# Side-chain recognition at a fungal cell surface protein

The target is a cell surface protein, or possibly one domain of it, from the leotiomyceta group of fungi.

Target sequence: MSRKPAVIVPLYNYPLTPLTWEPLYKAIVASPDLEFIIVLNPDSGPGKPGNPSPDDNYAREVPKLNALANVCTLGYVRTDYCKRSFTTVCQDVAKYAGWSTHCSSSGLFVQGIFLDETPNEYGTTQASYLHRLGAYIKHAEGIQGRRLVGHIQVLAG

The starting design is a 90-residue minibinder: MPKIKDVEPVSASSKDPDPAPLDFNTKDEAEQDAVVEALLYLFKNGYLFGPLYPGDSPLPPPKEGYEYLRLEVEDENGKERTINASVRKA

A model of the two together, with the target as the first chain:
């Protein structure tokens, strides 16, 4: 990746229609020298238990994002300062990773995981939690592209 | 990374125990690595997963639609441990 300036976009508004995200797409297309890091949070996570796919509106729109050359999509996962059960957090990761295997639509994937509510200072327990979560994300095939772990909070300017 | 040697179905206890699931509140790194490998195995094989338990733990009745799988996990030194996982096929 070149050293383009980047902006992080917490894209939390639900894409009710094909027009809901259209202003974002126009901004991305108009700004080829800017990298857009898009954080997705469908249903406050990757979807409901027992449903391997996001809903139809996300399934329609996410491929449009992934088709854009200056976009990096991240799936939102909350850790609650490493207090959420490790297994539960890995369930969220596994659901994002499974989008590409459970859905027929090409382009339905995330390129990394955005970890929210991580501690700034932590002991050996939190360090082990985050390191092992990183190992899980790295090896959960289906998160396409960079296998990025962590909170890419790029503060543009 | 540890590896999964064997997987077989197991039954819940006839009682309703309340065991502690495995979690990352210990300093046993070999156990932590085994948990990661178990969860990766379950993902790769199309399972939704719920709580994991130590192999010697009594198992509560599974949630509706779930069953238990016993996973035999071998670490890099050849040491084995057993993890019982609550799972459902996707």
């Amino acid at each position: 990746m070149s050293r383009k300036p980047a902006v992080i976009v917490p894209l939390y508004n639900y894409p009710l229609t094909p027009l809901t995200w259209e202003p974002l797409y126009k901004a991305i297309v108009a700004s080829p020298d800017l990298e857009f890091i898009i954080v997705l949070n469908p249903d406050s996570g990757p979807g409901k238990p027992g449903n391997p796919s996001p809903d139809d509106n996300y399934a329609r729109e996410v491929p449009k994002l992934n088709a854009l050359a200056n976009v990096c999509t991240l799936g939102y996962v909350r850790t609650d300062y490493c207090k959420r059960s490790f297994t539960t957090v890995c369930q969220d990761v596994a659901k994002y990773a499974g989008w590409s295997t459970h859905c027929s639509s090409s382009g339905l994937f995330v390129q990394g995981i955005f970890l929210d509510e991580t501690p700034n200072e932590y002991g050996t327990t939190q360090a082990s939690y985050l390191h092992r979560l990183g190992a899980y994300i790295k090896h959960a095939e289906g998160i396409q592209g960079r296998r990025l772990v962590g909170h890419i909070q790029v503060l543009a300017g | 990374m540890p590896k999964i040697k064997d997987v077989e179905p197991v039954s819940a206890s006839s009682k309703d125990p309340d065991p502690a699931p495995l979690d990352f509140n210990t300093k046993d790194e070999a156990e932590q690595d085994a948990v990661v490998e178990a969860l990766l195995y379950l993902f790769k094989n199309g399972y939704l997963f719920g709580p994991l338990y130590p192999g010697d733990s009594p198992l509560p009745p599974p949630k509706e639609g779930y069953e238990y799988l016993r996973l035999e996990v071998e670490d890099e030194n050849g040491k084995e441990r057993t993890i019982n996982a609550s799972v459902r096929k996707a």

The site on the target is mainly helical. One stretch presents Phe86, Thr87, Cys90, Gln91, Ala94 and Lys95, and another presents Tyr129, Arg132, Tyr136 and His139. Loops carrying Pro49, Gly50, Ala140 and Glu141 border them.

All structures and binding changes here are computational predictions, not observations. Each trial makes replacements in the binder and is compared with the working design, the best so far.

## Trial 1: Phe43Ser

With Phe43Ser, binding drops sharply, according to the model. In the binder's first helix, Phe43 covers the target's Ala94, Ala97 and Ala140. Serine offers hydrogen bonds around the target's Ala94, Gly98 and Thr101 instead, but the binder shifts and its Phe24 loses its contacts. Serine is probably too short to span the alanine patch. The starting design stays.

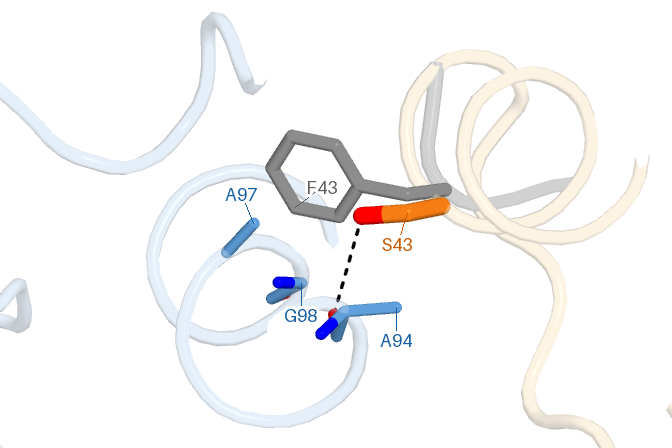
Phe43Ser near Ala94, Ala97 and Gly98, with the old binder laid onto the new pose, the old side chain gray, the new one orange and target residues blue. Only one of the repeated predictions is pictured each time, with dashes for its possible hydrogen bonds; the discussion ignores those that don't recur across predictions.

## Trial 2: Phe43Val

The Phe43Val variant underperforms the working design in predicted binding. Valine retains the target's Ala94 and Ala97 but misses Ala140, and the binder again shifts. Nonpolar character without reach seems insufficient, and Phe43 stays.

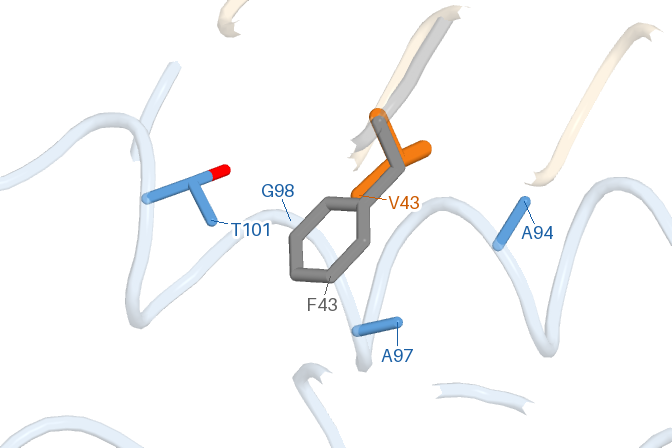
Phe43Val near target Ala94, Ala97, Gly98 and Thr101, with the old binder laid onto the new pose.

## Trial 3: Val36Ile

The Val36Ile change is predicted to hurt binding badly. Val36, in the first helix, nestles among the target's Phe86, Arg132 and Tyr136. With isoleucine, the model cannot place the binder reliably. One extra carbon may overcrowd this space, though no dependable structure shows it. Val36 stays.

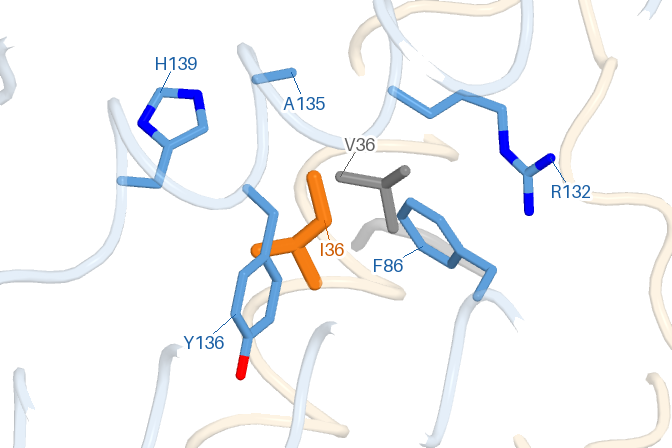
Val36Ile with target Phe86, Arg132 and Tyr136.

## Trial 4: Val10Ile, Ala20Lys and Glu29Asp

When Val10Ile, Ala20Lys and Glu29Asp enter the binder, predicted affinity roughly holds. Loop positions 10 and 20 make no lasting target contact before or after. In the first helix, Asp29 preserves Glu29's salt bridge to the target's Arg132, suggesting that either acid serves. None is carried forward.

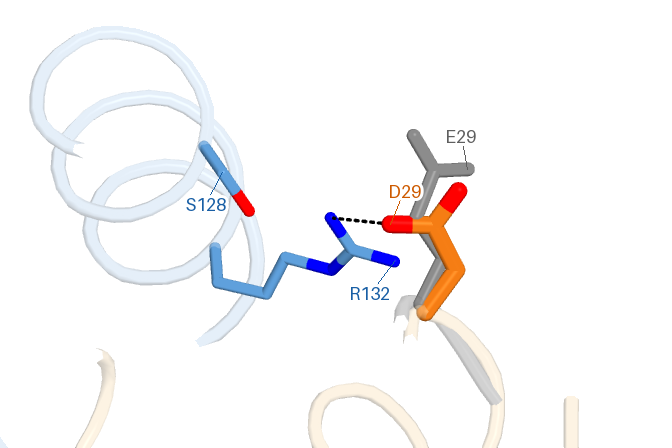
Glu29Asp with target Ser128 and Arg132.

## Trial 5: Ala90Val

With Ala90Val introduced, computed affinity rises. The alanine at the binder's C-terminus only grazes the target's His102, and valine makes no persistent contact in this model, so the contacts leave the gain unexplained. Val90 joins the working design.

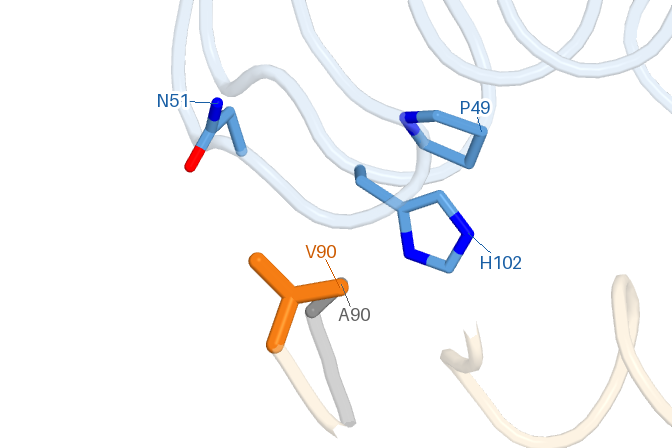
Ala90Val near target Pro49, Asn51 and His102.

## Trial 6: Asn25Ser, Val36Ile and Glu74Thr

If the binder acquires Asn25Ser, Val36Ile and Glu74Thr, the complex is expected to be less stable. Loop position 25 still brushes the target's Thr125, and position 74, in the third strand, stays out of contact. Ile36 keeps the target's Phe86 and Arg132 but loses Tyr136. Trial 3 makes isoleucine the likeliest cause, and all three are dropped.

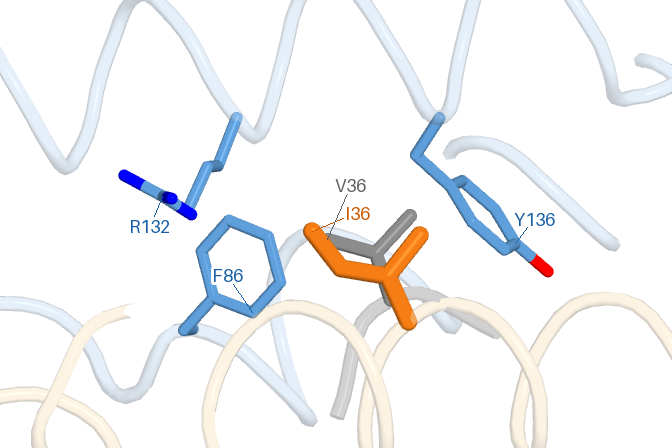
Val36Ile beside target Phe86, Arg132 and Tyr136.

## Trial 7: Leu48Glu

With Leu48Glu, modelled binding rises. In the binder's second strand, leucine only skims the target's Pro49. Glutamate lies against that proline and the target's Gln91, hydrogen-bonds to the Gly50 backbone and forms a salt bridge with Lys95. A carboxylate apparently suits this polar edge, where leucine can neither pair charges nor accept hydrogen bonds. Glu48 is kept.

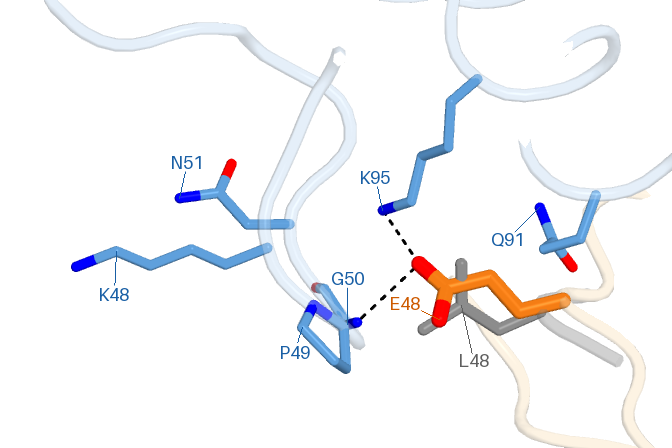
Leu48Glu with target Pro49, Gly50, Gln91 and Lys95.

## Trial 8: Asp33Glu, Leu39Ile and Leu52Ile

The variant carrying Asp33Glu, Leu39Ile and Leu52Ile falls far below the working design in predicted binding. In the first helix, Asp33 pairs with the target's Arg132, while Leu39 fits among Phe86, Thr87, Cys90 and Tyr136. Leu52, in the second strand, grazes the target's Thr87. These conservative replacements leave no dependable binding arrangement, and none can be singled out. All are discarded.

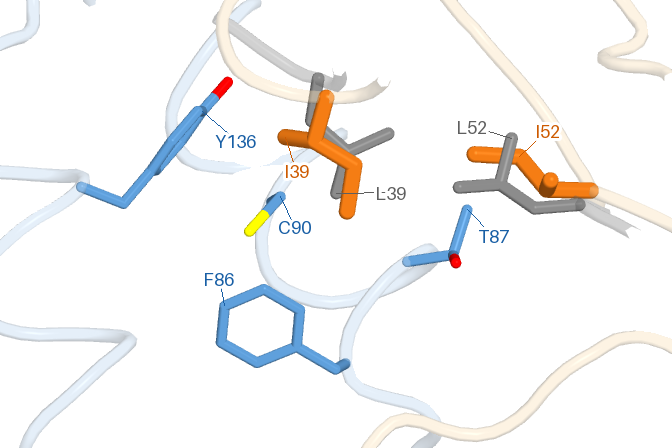
Leu39Ile and Leu52Ile with target Phe86, Thr87, Cys90 and Tyr136.

## Trial 9: Leu40Val

The Leu40Val change hurts predicted binding. From the first helix, Leu40 reaches the target's Tyr136, His139 and Ala140, whereas the shorter valine misses Ala140. A new salt bridge from binder Lys44 to target Glu141 apparently cannot compensate. Leu40 stays.

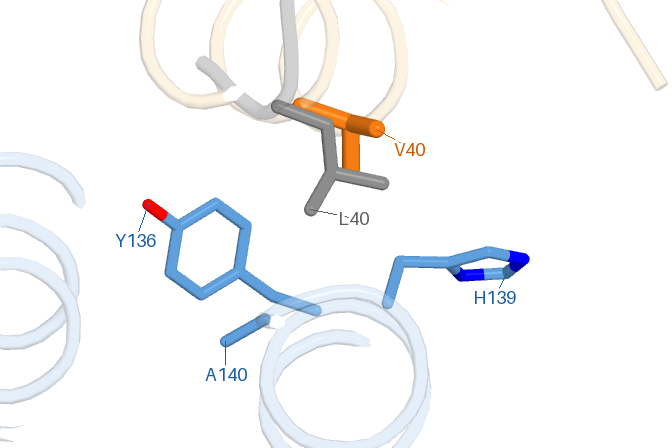
Leu40Val with target Tyr136, His139 and Ala140.

## Trial 10: Thr26Ser, Glu29Asp and Phe43Gln

When Thr26Ser, Glu29Asp and Phe43Gln enter the binder, predicted affinity rises. Loop position 26 remains out of contact, and Asp29 maintains the interactions with the target's Arg132. Gln43 gives up the target's Ala97 and Gly98 but still spans Ala94 and Ala140, and hydrogen-bonds to the Glu141 backbone. Binder Lys44 also gains a hydrogen bond to the target's His139 backbone.

Glutamine's length and polar tip offer a plausible explanation, although the trial does not isolate it. All three are carried forward.

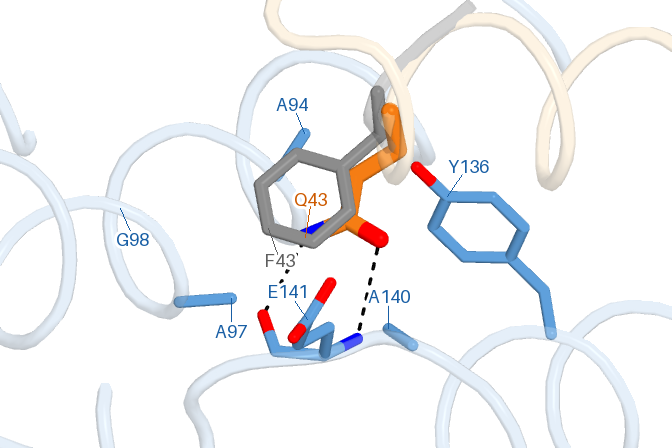
Phe43Gln with target Ala94, Ala97, Ala140 and Glu141.

## Trial 11: Phe49Gln

With Phe49Gln introduced, computed affinity falls. Phe49, in the second strand, covers the target's Thr87, Cys90, Gln91 and Ala94. Glutamine retains the backbone hydrogen bond to Gln91 and adds one to the Thr87 backbone, but loses the ring's packing. Broad nonpolar contact seems worth more here, so Phe49 stays.

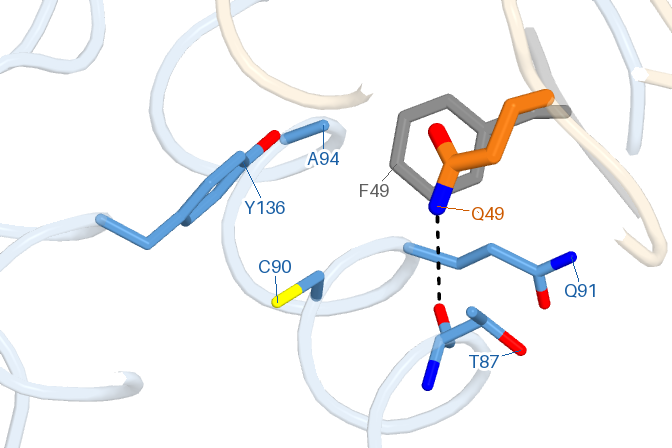
Phe49Gln with target Thr87, Cys90, Gln91 and Ala94.

## Trial 12: Asp33His, Val36Pro and Glu48Gly

If the binder acquires Asp33His, Val36Pro and Glu48Gly, the complex is expected to be far less stable. His33 reduces a salt bridge with the target's Arg132 to a hydrogen bond and packing. Pro36 loses the target's Tyr136 and may distort the helix, while Gly48 abandons all of glutamate's contacts. Each could contribute, and none is kept.

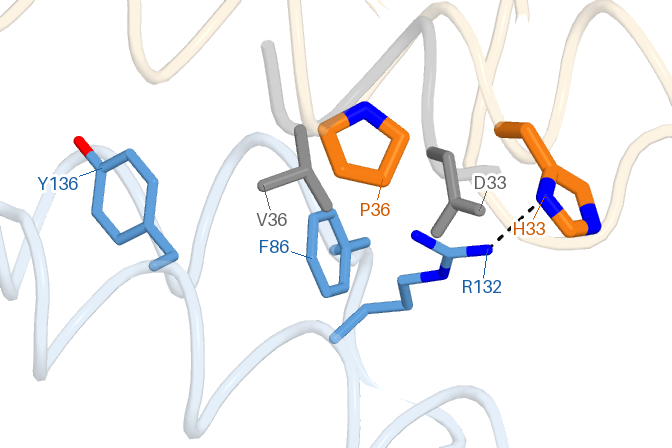
Val36Pro and Asp33His with target Phe86, Arg132 and Tyr136.

## Trial 13: Val36Ile, Leu40Tyr and Lys44Pro

With Val36Ile, Leu40Tyr and Lys44Pro, all in the first helix, modelled binding drops steeply. Ile36 again misses the target's Tyr136, and the bulky Tyr40 loses Ala140. Pro44 touches the target's Glu141 but forfeits the hydrogen bond to His139. Isoleucine is already unfavorable alone, so the cost of the other two is uncertain. The working design stands.

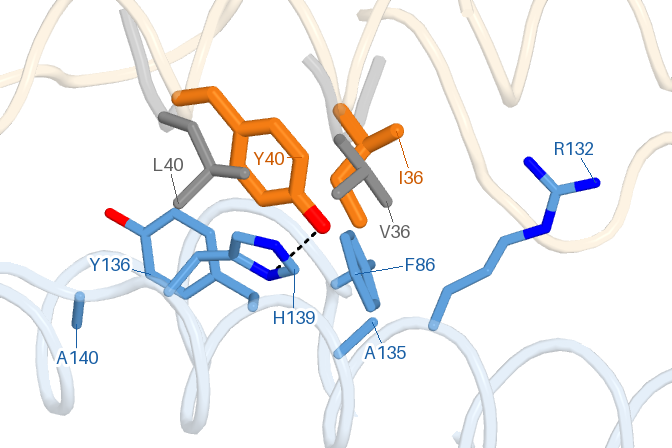
Leu40Tyr and Val36Ile with target Phe86, Arg132, Tyr136, His139 and Ala140.

## Trial 14: Gln43Asn

The Gln43Asn variant trails the working design in predicted binding. Asparagine has the same amide on a chain one carbon shorter. It touches only the target's Ala94, losing Ala140 and the hydrogen bond to Glu141. As with serine and valine, insufficient reach is the likely problem. Gln43 stays.

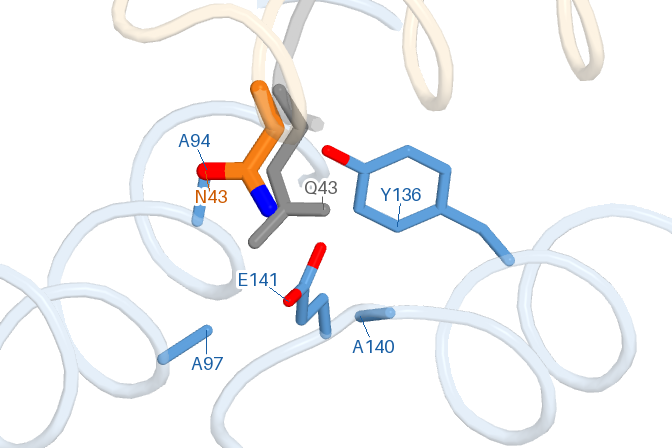
Gln43Asn with target Ala94, Ala140 and Glu141.

## Trial 15: Leu39Phe, Phe49Tyr and Leu52Arg

The combination of Leu39Phe, Phe49Tyr and Leu52Arg is predicted to hurt binding severely. The original residues converge on the target's Thr87, with Leu39 and Phe49 also sharing Cys90. All three replacements are larger, so crowding is plausible, but the model finds no trustworthy placement in which to check. None is retained.

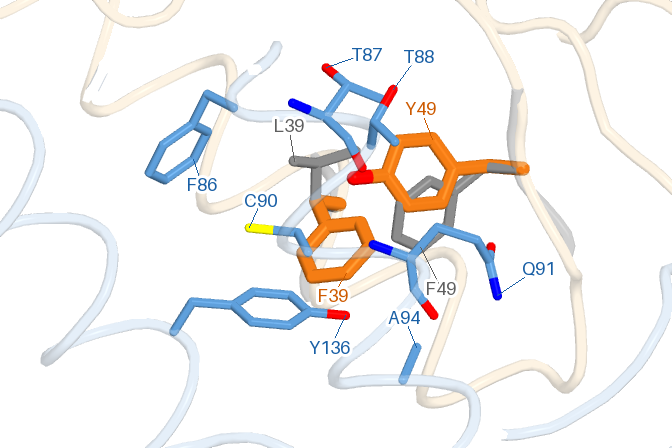
Phe49Tyr and Leu39Phe near target Phe86, Thr87, Cys90 and Tyr136, with the variant laid onto the earlier design's pose.

## Trial 16: Asn25Asp

When Asn25Asp enters the binder, predicted affinity roughly holds. In the working design, this loop asparagine touches the target's Thr125 and hydrogen-bonds to the Cys82 backbone. Aspartate keeps only the first contact, suggesting that the hydrogen bond contributes little. Asn25 stays.

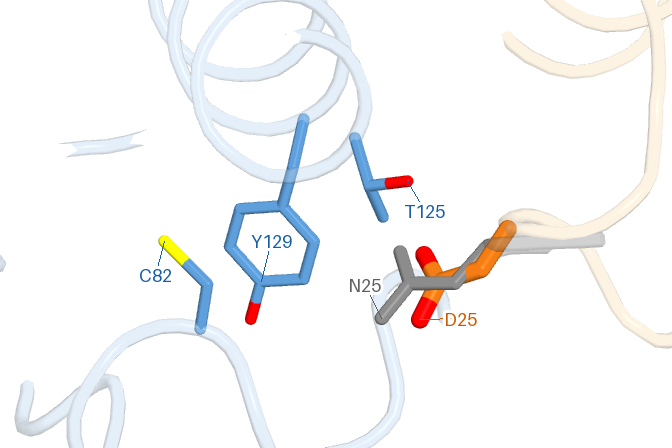
Asn25Asp with target Cys82, Thr125 and Tyr129.

## Trial 17: Asn25Gln, Leu39Ile and Arg88Ala

With Asn25Gln, Leu39Ile and Arg88Ala introduced, computed affinity falls. Gln25 loses the target's Cys82 and Thr125, and Ala88, in the fourth strand, loses Gly50. Ile39, which branches nearer the backbone than leucine, keeps the target's Cys90 and Tyr136 but releases Phe86 and Thr87. The losses cannot be weighed separately, and all three are dropped.

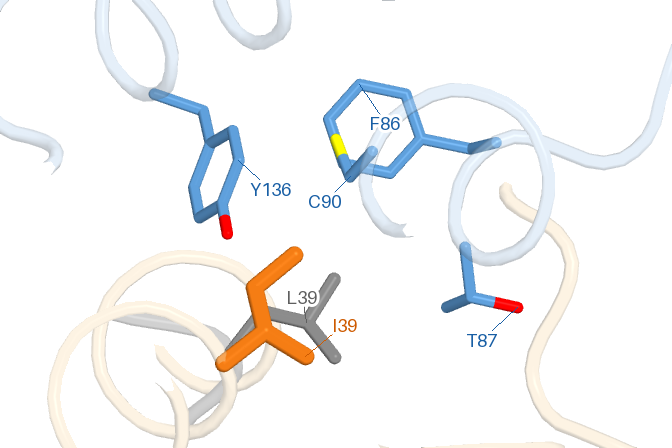
Leu39Ile with target Phe86, Thr87, Cys90 and Tyr136.

## The resulting design

The best design comes from trial 10 and carries Thr26Ser, Glu29Asp, Phe43Gln, Leu48Glu and Ala90Val. It is predicted to bind far better than the starting design, with a confidently modelled interface.

Final sequence: MPKIKDVEPVSASSKDPDPAPLDFNSKDDAEQDAVVEALLYLQKNGYEFGPLYPGDSPLPPPKEGYEYLRLEVEDENGKERTINASVRKV

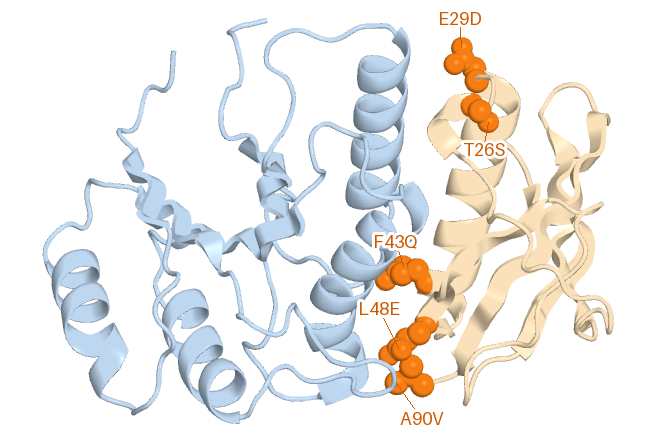
The whole final complex, with the target pale blue, the binder pale orange and side chains that differ from the start as orange spheres.

## What the target asks of a binder

The predictions favor a closely fitted nonpolar core. Binder Val36, Leu39 and Leu40 surround the target's Tyr136, and binder Phe49 covers the surface around Cys90. Binder Phe24 and Val35 also meet the target's Phe86, though neither is varied. Single replacements support valine over isoleucine at 36, leucine over valine at 40 and phenylalanine over glutamine at 49. The case for Leu39 rests on combined replacements.

Around this core, the model favors acids at binder positions 29 and 33 facing the target's Arg132, and glutamate at 48 facing Lys95 and the Gly50 backbone. Position 43 appears to need enough length to span the target's Ala94 and Ala140, as glutamine and phenylalanine do. Valine is preferred to alanine at 90, where it touches the target's Gly50, Pro52 and His102 in the final model, although the reason for its benefit remains uncertain.

The predictions argue against short side chains at 40 and 43 and, less directly, against prolines in the contact helix or added bulk around the target's Thr87 and Cys90. Even a conservative replacement in the core can carry a large predicted cost.